Designing a minibinder against an RES family NAD+ phosphorylase

The target is an RES family NAD+ phosphorylase from Gammaproteobacteria.

Target sequence: MRQTPRSQAPSWRLSHRRAFRVAKANYADSVEVLLSGDGAREWGGRFNSPGSRAVYCSTTLSLAALEILVHAPRLNVLPEYRFLEVNVPDWAIEHLDRADLGEDTVALGDRRLGAKGILGFSAPSFVNRFERNLVLNPEHPDFRKLVTHGKIQPFPFDRRLLTR

Starting binder: HFGNMTPEQKEKHKPAIMEKIKEKVRKNPTPETVEELMDIFGDLMGEDDEDYDTLLEELKKLL

Backbone model:
């Protein structure tokens, strides 16, 4: 029996999704820190209980900005932020629509982020329901293999947003 | 960035989050700890949350 070379994998296994991990500069010293899920583990989040790790990403930098701004009514005092582009295989990401979320998104996330074989999921943003966030499981056995990333970069806010 | 809880999640979890913040200040009662934890509260709840100033005043009493 002849082996099929790995370079001949089906095209659906090769497609990737881009997302952005954004954090305050004092929590963005390294890729390891940015992708650790430590803040979510400490405090919980929309899709995780305290004690569970999760890495919250937005599929666009503009959405990430909006997600920050909804909690920052005093725009002239925003701290510095940094971002990291990540890329993940599409086949490893479960697509969730609004109807899939139900009422208990923490329980939903806890079930999925602790499950073997699921790197993460995408879900509609509550800030802009036409765009999506991505939630990753940093404890997935293959996280380091499957999640590739760029360099940490400054995340600028336009000064006109800060002086209103 | 914690995925922006819904208003319902915020109200459900706020009492436990506030108590956790107070306990952390009791264990390390410094102005720097209060500043860091109020920053976290603002990230979780919003800096315009109705309990923001009340929590800050309670934490300052622990210093």
């Amino acid at each position: 029996m002849r082996q099929t070379p790995r370079s001949q994998a089906p095209s659906w296994r090769l497609s990737h999704r881009r997302a952005f991990r954004v954090a305050k500069a004092n929590y963005a010293d390294s890729v390891e820190v940015l992708l650790s899920g430590d803040g979510a583990r400490e405090w919980g989040g929309r899709f995780n209980s305290p004690g569970s790790r999760a890495v919250y990403c937005s599929t666009t930098l503009s959405l990430a900005a909006l997600e920050i701004l909804v909690h920052a009514p005093r725009l002239n005092v925003l701290p510095e932020y940094r971002f990291l582009e990540v890329n993940v295989p599409d086949w490893a990401i479960e697509h969730l629509d609004r109807a899939d979320l139900g009422e208990d998104t923490v329980a939903l996330g806890d079930r999925r982020l602790g499950a073997k074989g699921i790197l993460g999921f995408s879900a509609p943003s509550f800030v802009n329901r036409f765009e999506r966030n991505l939630v990753l499981n940093p404890e997935h056995p293959d996280f380091r293999k499957l999640v590739t990333h760029g360099k940490i970069q400054p995340f600028p806010f336009d000064r006109r947003l800060l002086t209103r | 960035h914690f995925g922006n809880m819904t208003p319902e999640q915020k109200e459900k979890h706020k009492p436990a989050i506030m108590e956790k913040i107070k306990e952390k200040v009791r264990k390390n009662p410094t102005p720097e700890t209060v500043e860091e934890l109020m920053d976290i509260f603002g990230d979780l709840m919003g800096e315009d949350d109705e309990d923001y100033d009340t929590l800050l005043e309670e934490l300052k009493k622990l210093l």

All structures and binding outcomes described here are predicted by computer, and none has been measured in an experiment.

The first mutant is D48N, in a binder loop where the aspartate rests against target P73. Computed binding is essentially unchanged, so the starting design stays. The asparagine only grazes P73, which suggests that neither this contact nor the charge at position 48 matters much.

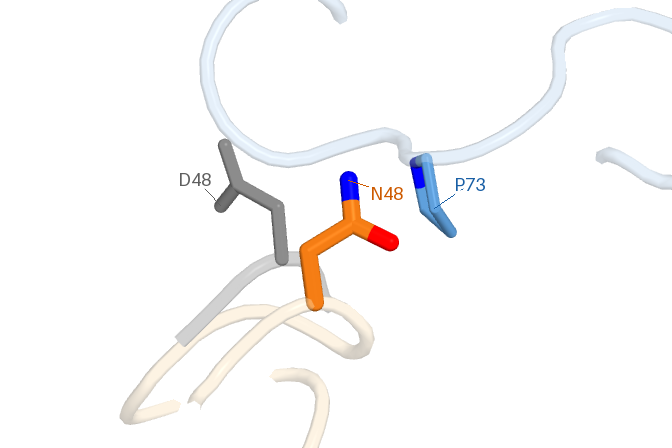
D48N beside target P73, with the old side chain in gray, the new one in orange and target residues in blue. In every panel, a dashed line is a polar contact in that particular model; the text counts only contacts that most of the models share.

F2Y adds a hydroxyl to a ring in the binder's N-terminal loop that lies against target G39 and W43. The mutant ranks about level with the start and is not kept. Tyrosine touches the same residues, so the hydroxyl appears to add nothing useful.

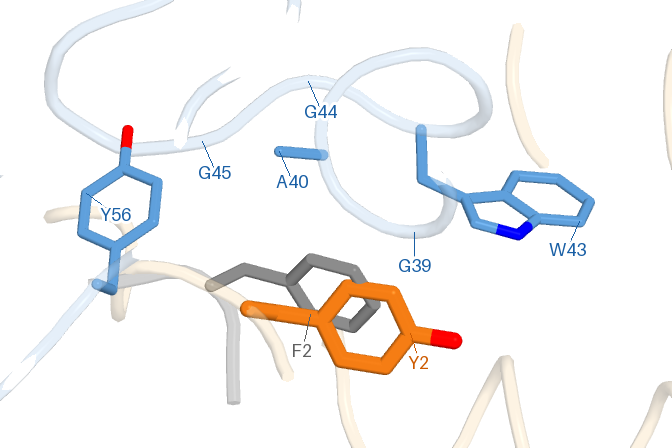
F2Y with target G39, A40, W43 and Y56.

Next comes H1N+Q9D+D48I. Binder H1 brushes target R21, V22, E67 and I68, and binder D48 touches target P73. Q9, in the binder's first helix, lies against target R46 and hydrogen bonds to its backbone and to target T105. The mutant comes out behind in the prediction and is dropped. It cannot be placed reliably on the target, so its contacts are unknown. Losing the Q9 hydrogen bonds is a plausible cause, but the three mutations cannot be separated.

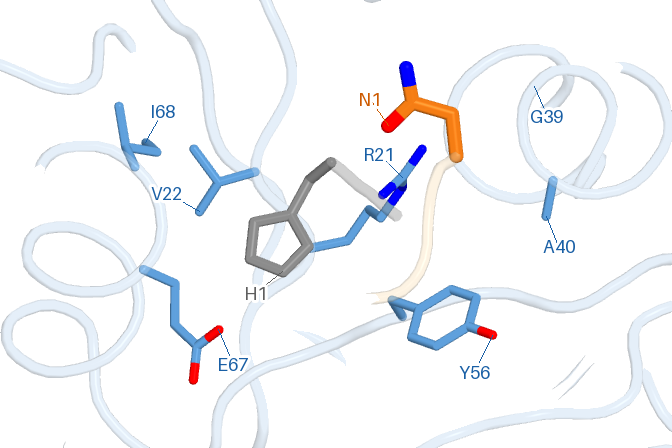
H1N, with the mutant overlaid on the earlier design's pose, near target R21, V22, E67 and I68.

E36D shortens an acidic side chain in the binder's second helix that just reaches target Y27. Computed binding holds steady, and the starting design remains. The aspartate has no lasting target contact, while binder P7 picks up target F126. Position 36 seems peripheral.

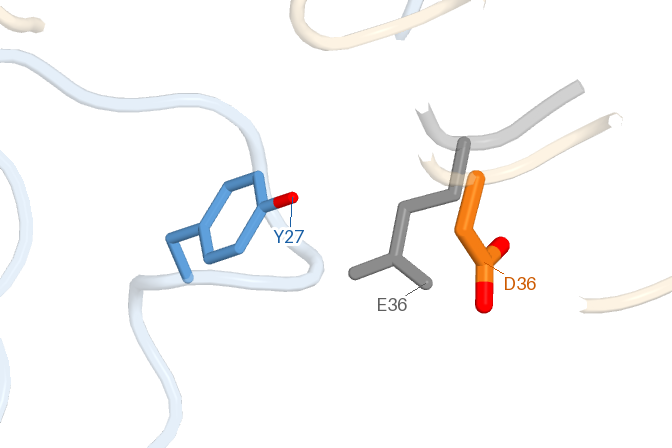
E36D near target Y27.

N4F replaces a loop asparagine that hydrogen bonds to target E67 and H71 and leans on the latter. This mutant ranks higher and becomes the best design so far. The phenylalanine lies against target E67, I68 and H71, and its backbone hydrogen bonds to target R46. Burying a large ring against this target helix probably outweighs the lost hydrogen bonds, including that between binder K10 and target H71.

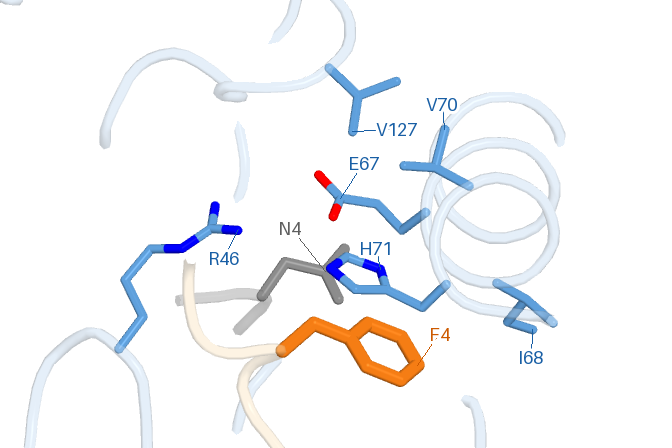
N4F among target R46, E67, I68 and H71.

M5P changes the next loop residue, a methionine that covers target G45. Computed binding goes down, and methionine stays. Proline only skims target R46. Binder F4 loses its packing with target E67, as does binder D43 with target K24, although binder E47 gains target P73. Proline likely lacks the reach to cover G45 and may also restrict the loop's shape.

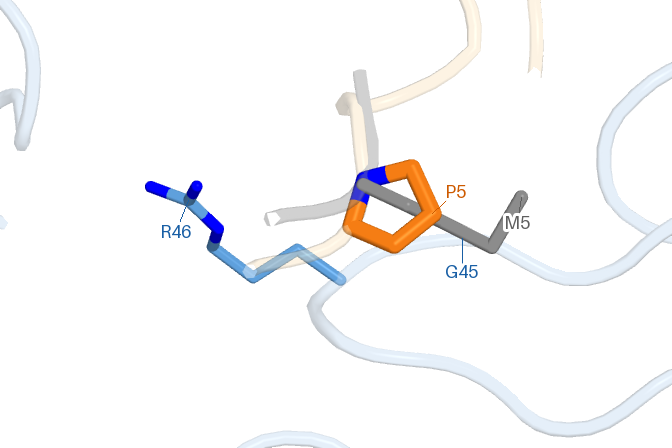
M5P beside target G45 and R46.

In H1F+F2L+M45I, the old binder residues H1 and F2 currently touch target G39 and W43 respectively, while binder M45, in the second helix, has no stable partner on the target. The combination comes out ahead in the prediction, and all three mutations are carried forward. F1 lightly touches target V22, A23, G39, A40 and G44, L2 settles against target V22, and I45 stays out of contact. A better hydrophobic fit at the binder's tip is possible, but no single mutation can take the credit.

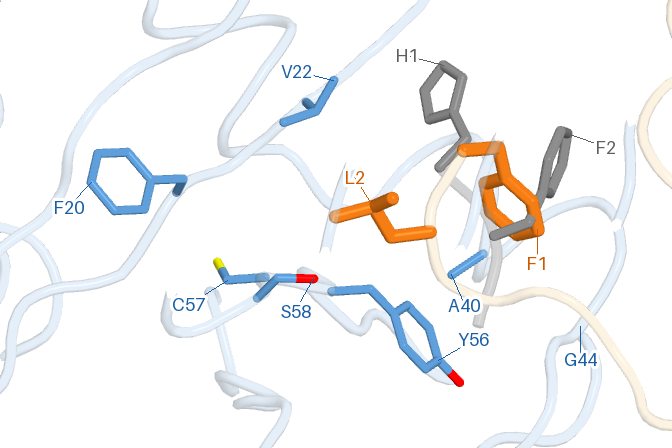
H1F and F2L, with the old binder overlaid on the new pose, near target V22, A40, G44 and Y56.

M5P is now made in this new background, where the methionine still lies over target G45. It ranks far lower and is discarded. No reliable bound arrangement emerges, leaving no contacts to interpret. Taken together, the two backgrounds suggest that this loop needs the methionine side chain, a backbone free of proline's constraints, or both.

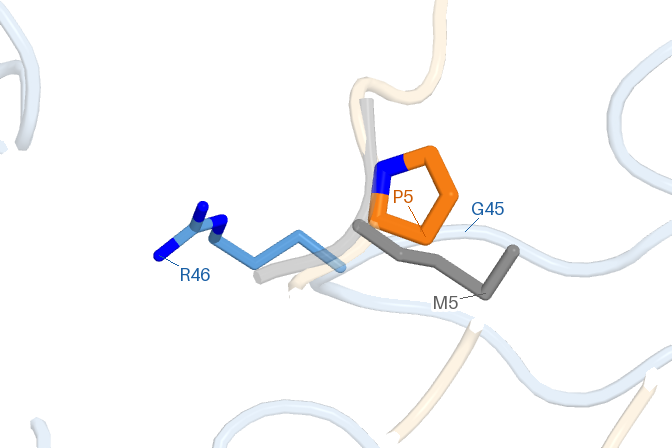
M5P with target G45 and R46.

H13R alters a histidine in the binder's first helix that makes no consistent contact with the target. Computed binding goes up sharply, making this the best design so far. The arginine lies against target G45 and hydrogen bonds to its backbone. Binder F1 gains target Y56, and binder F4 trades target I68 and H71 for Y56 and C57. Arginine's length probably lets it carry a hydrogen bond donor to the main chain, which glycine leaves accessible.

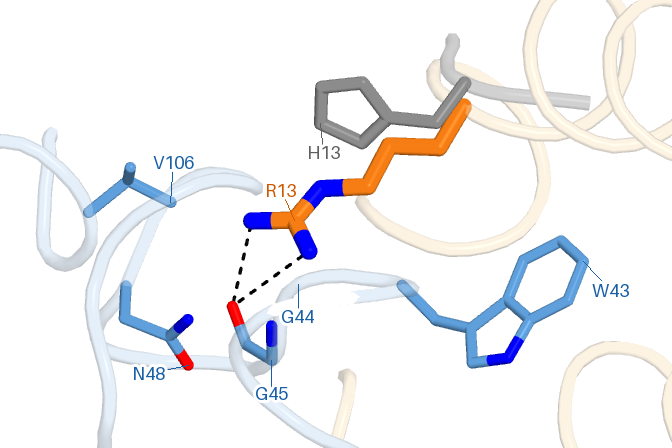
H13R near target W43, G45, N48 and V106.

I40F enlarges a residue of the binder's second helix that sits against target W43. The mutant ranks lower, so isoleucine is retained. Phenylalanine also touches W43, and the contacts alone do not explain the drop. The ring may be too bulky among the other binder side chains around the tryptophan.

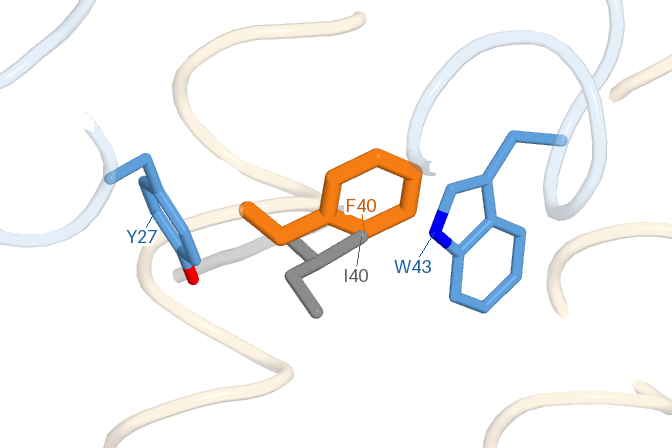
I40F with target Y27 and W43.

Q9M+I21V+D43G involves both binder helices. Q9 hydrogen bonds to the target's R46 backbone and T105, I21 rests on target W43, and D43 forms a salt bridge with target K24. In the prediction this set comes out behind, and it is not adopted. M9 still touches target R46 but makes no hydrogen bonds, V21 keeps target W43, and G43 merely grazes target H71. The missing polar interactions could be responsible, as could glycine's tendency to weaken a helix, but their effects are not isolated.

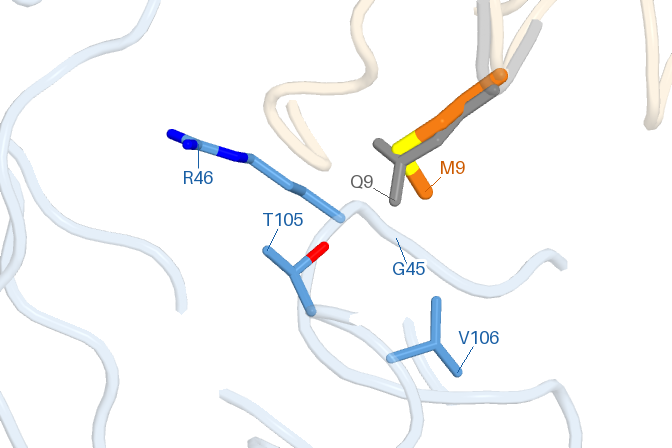
Q9M beside target G45, R46, T105 and V106.

P7F replaces the proline that begins the binder's first helix and contacts target F126. Computed binding goes down, and proline stays. The new ring finds no steady partner. Binder F4 leaves target Y56, C57 and N133 for I68 and H71, regaining its backbone bond to target R46. Proline may both fit against F126 and help position the preceding loop.

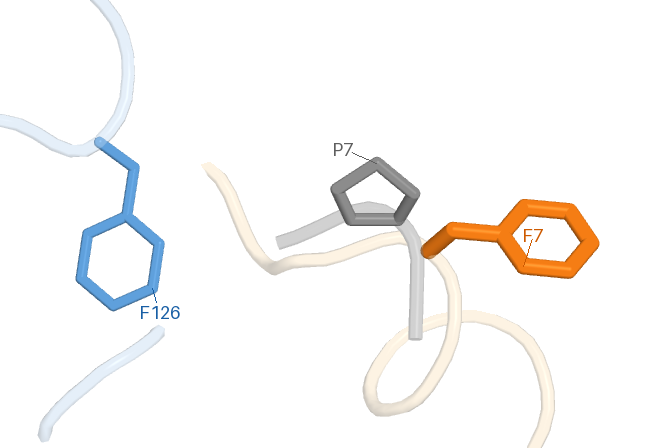
P7F near target F126.

F1H+T6D+R13Q follows. Binder F1 lies against target G39, A40 and Y56, binder T6 touches target F126, and binder R13 bonds to the backbone of target G45. The mutant comes out far behind in the prediction and is set aside. H1 keeps only target G39, D6 just brushes target R46, and Q13 has no lasting contact. Binder F4 again leaves target Y56, C57 and N133. Given the effect of H13R, losing the arginine is a likely contributor, though the other mutations may share the blame.

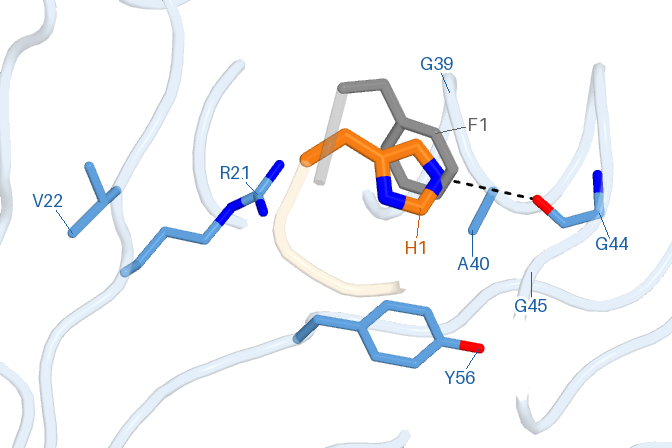
F1H among target V22, G39, A40 and Y56.

D39S removes a charge in the binder's second helix that pairs with target K24. The ranking hardly moves, and the design keeps its aspartate. Serine hydrogen bonds to the same lysine. A neutral polar partner seems sufficient here, perhaps because binder D43 also offers that lysine a negative charge.

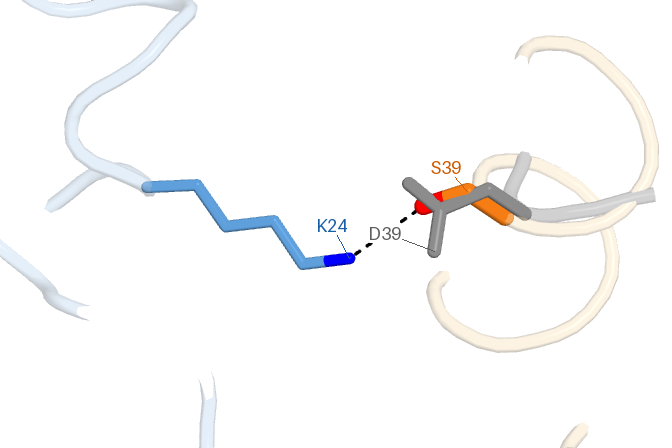
D39S beside target K24.

R13Y puts an aromatic ring in place of the arginine that touches target G45 and bonds to its backbone. Computed binding goes down steeply, so arginine remains. Tyrosine makes only glancing contact with target V106. Binder F4 shifts from target Y56 and C57 to I68 and H71, while binder L2 moves from target I68 to C57. Like histidine and glutamine, tyrosine does not engage G45, which suggests a need for arginine's particular reach and guanidinium group.

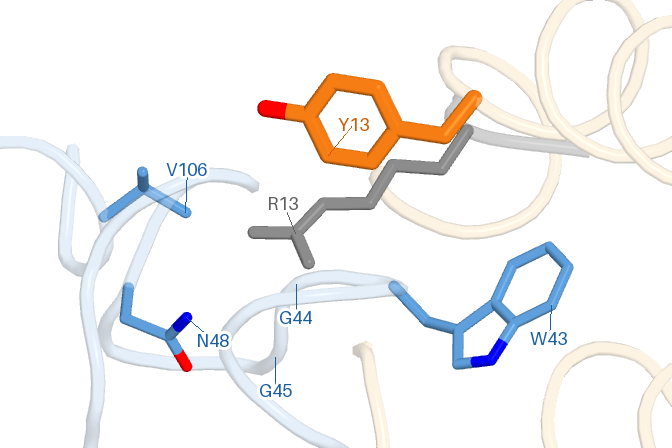
R13Y near target W43, G45, N48 and V106.

T6I exchanges the loop threonine lying against target F126 for a nonpolar branched residue. This mutant ranks lower and is not kept. Isoleucine still touches F126, but binder L2 loses target I68, and binder F4 moves from target Y56 and C57 to I68, H71 and a bond with R46. Threonine often caps the start of a helix, so losing its hydroxyl may disturb the loop. Aspartate can also cap, but it lost the F126 contact in the triple mutant, so threonine may serve both roles.

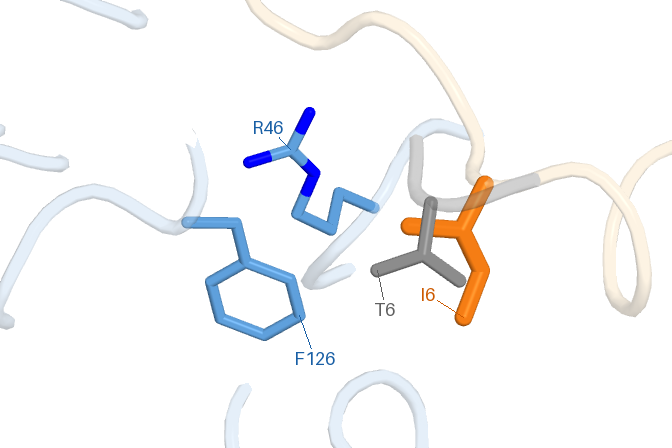
T6I with target R46 and F126.

The best design overall carries H1F+F2L+N4F+H13R+M45I. It ranks far higher than the start in predicted binding, and its interface is modelled with confidence.

Final binder: FLGFMTPEQKEKRKPAIMEKIKEKVRKNPTPETVEELMDIFGDLIGEDDEDYDTLLEELKKLL

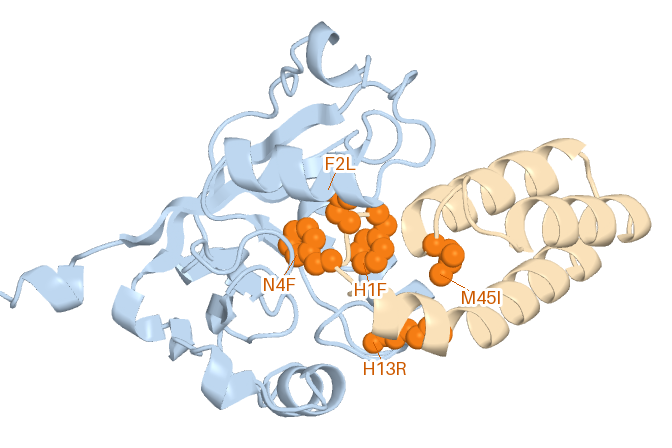
The whole final complex, with the target in pale blue, the binder in pale orange and the side chains that differ from the start as orange spheres.

Against this target, the predictions most clearly favor two binder residues: arginine at 13, reaching the backbone of target G45, and phenylalanine at 4, against target Y56, C57, E67 and N133. Once R13 is present, every mutant that moves F4 off target Y56 and C57 ranks lower, although the shift may not be the cause. Hydrophobic residues at binder positions 1 and 2 are favored only as part of a group with I45. Nearby, the predictions favor keeping binder M5 over target G45, binder T6 and P7 against target F126, and probably the hydrogen bonds from binder Q9 to target R46 and T105.

The binder's helices surround target W43 with aliphatic I17, I21, L37, I40 and L44, most of them never varied. Salt bridges complete the modelled interface: binder K20 and K24 with target E42, binder D39 and D43 with target K24, and binder E47 with target R74. Binder positions 36, 39 and 48 tolerate the small polar changes tried. The predictions argue against proline at 5, isoleucine at 6, phenylalanine at 7 or 40, and giving up the arginine at 13.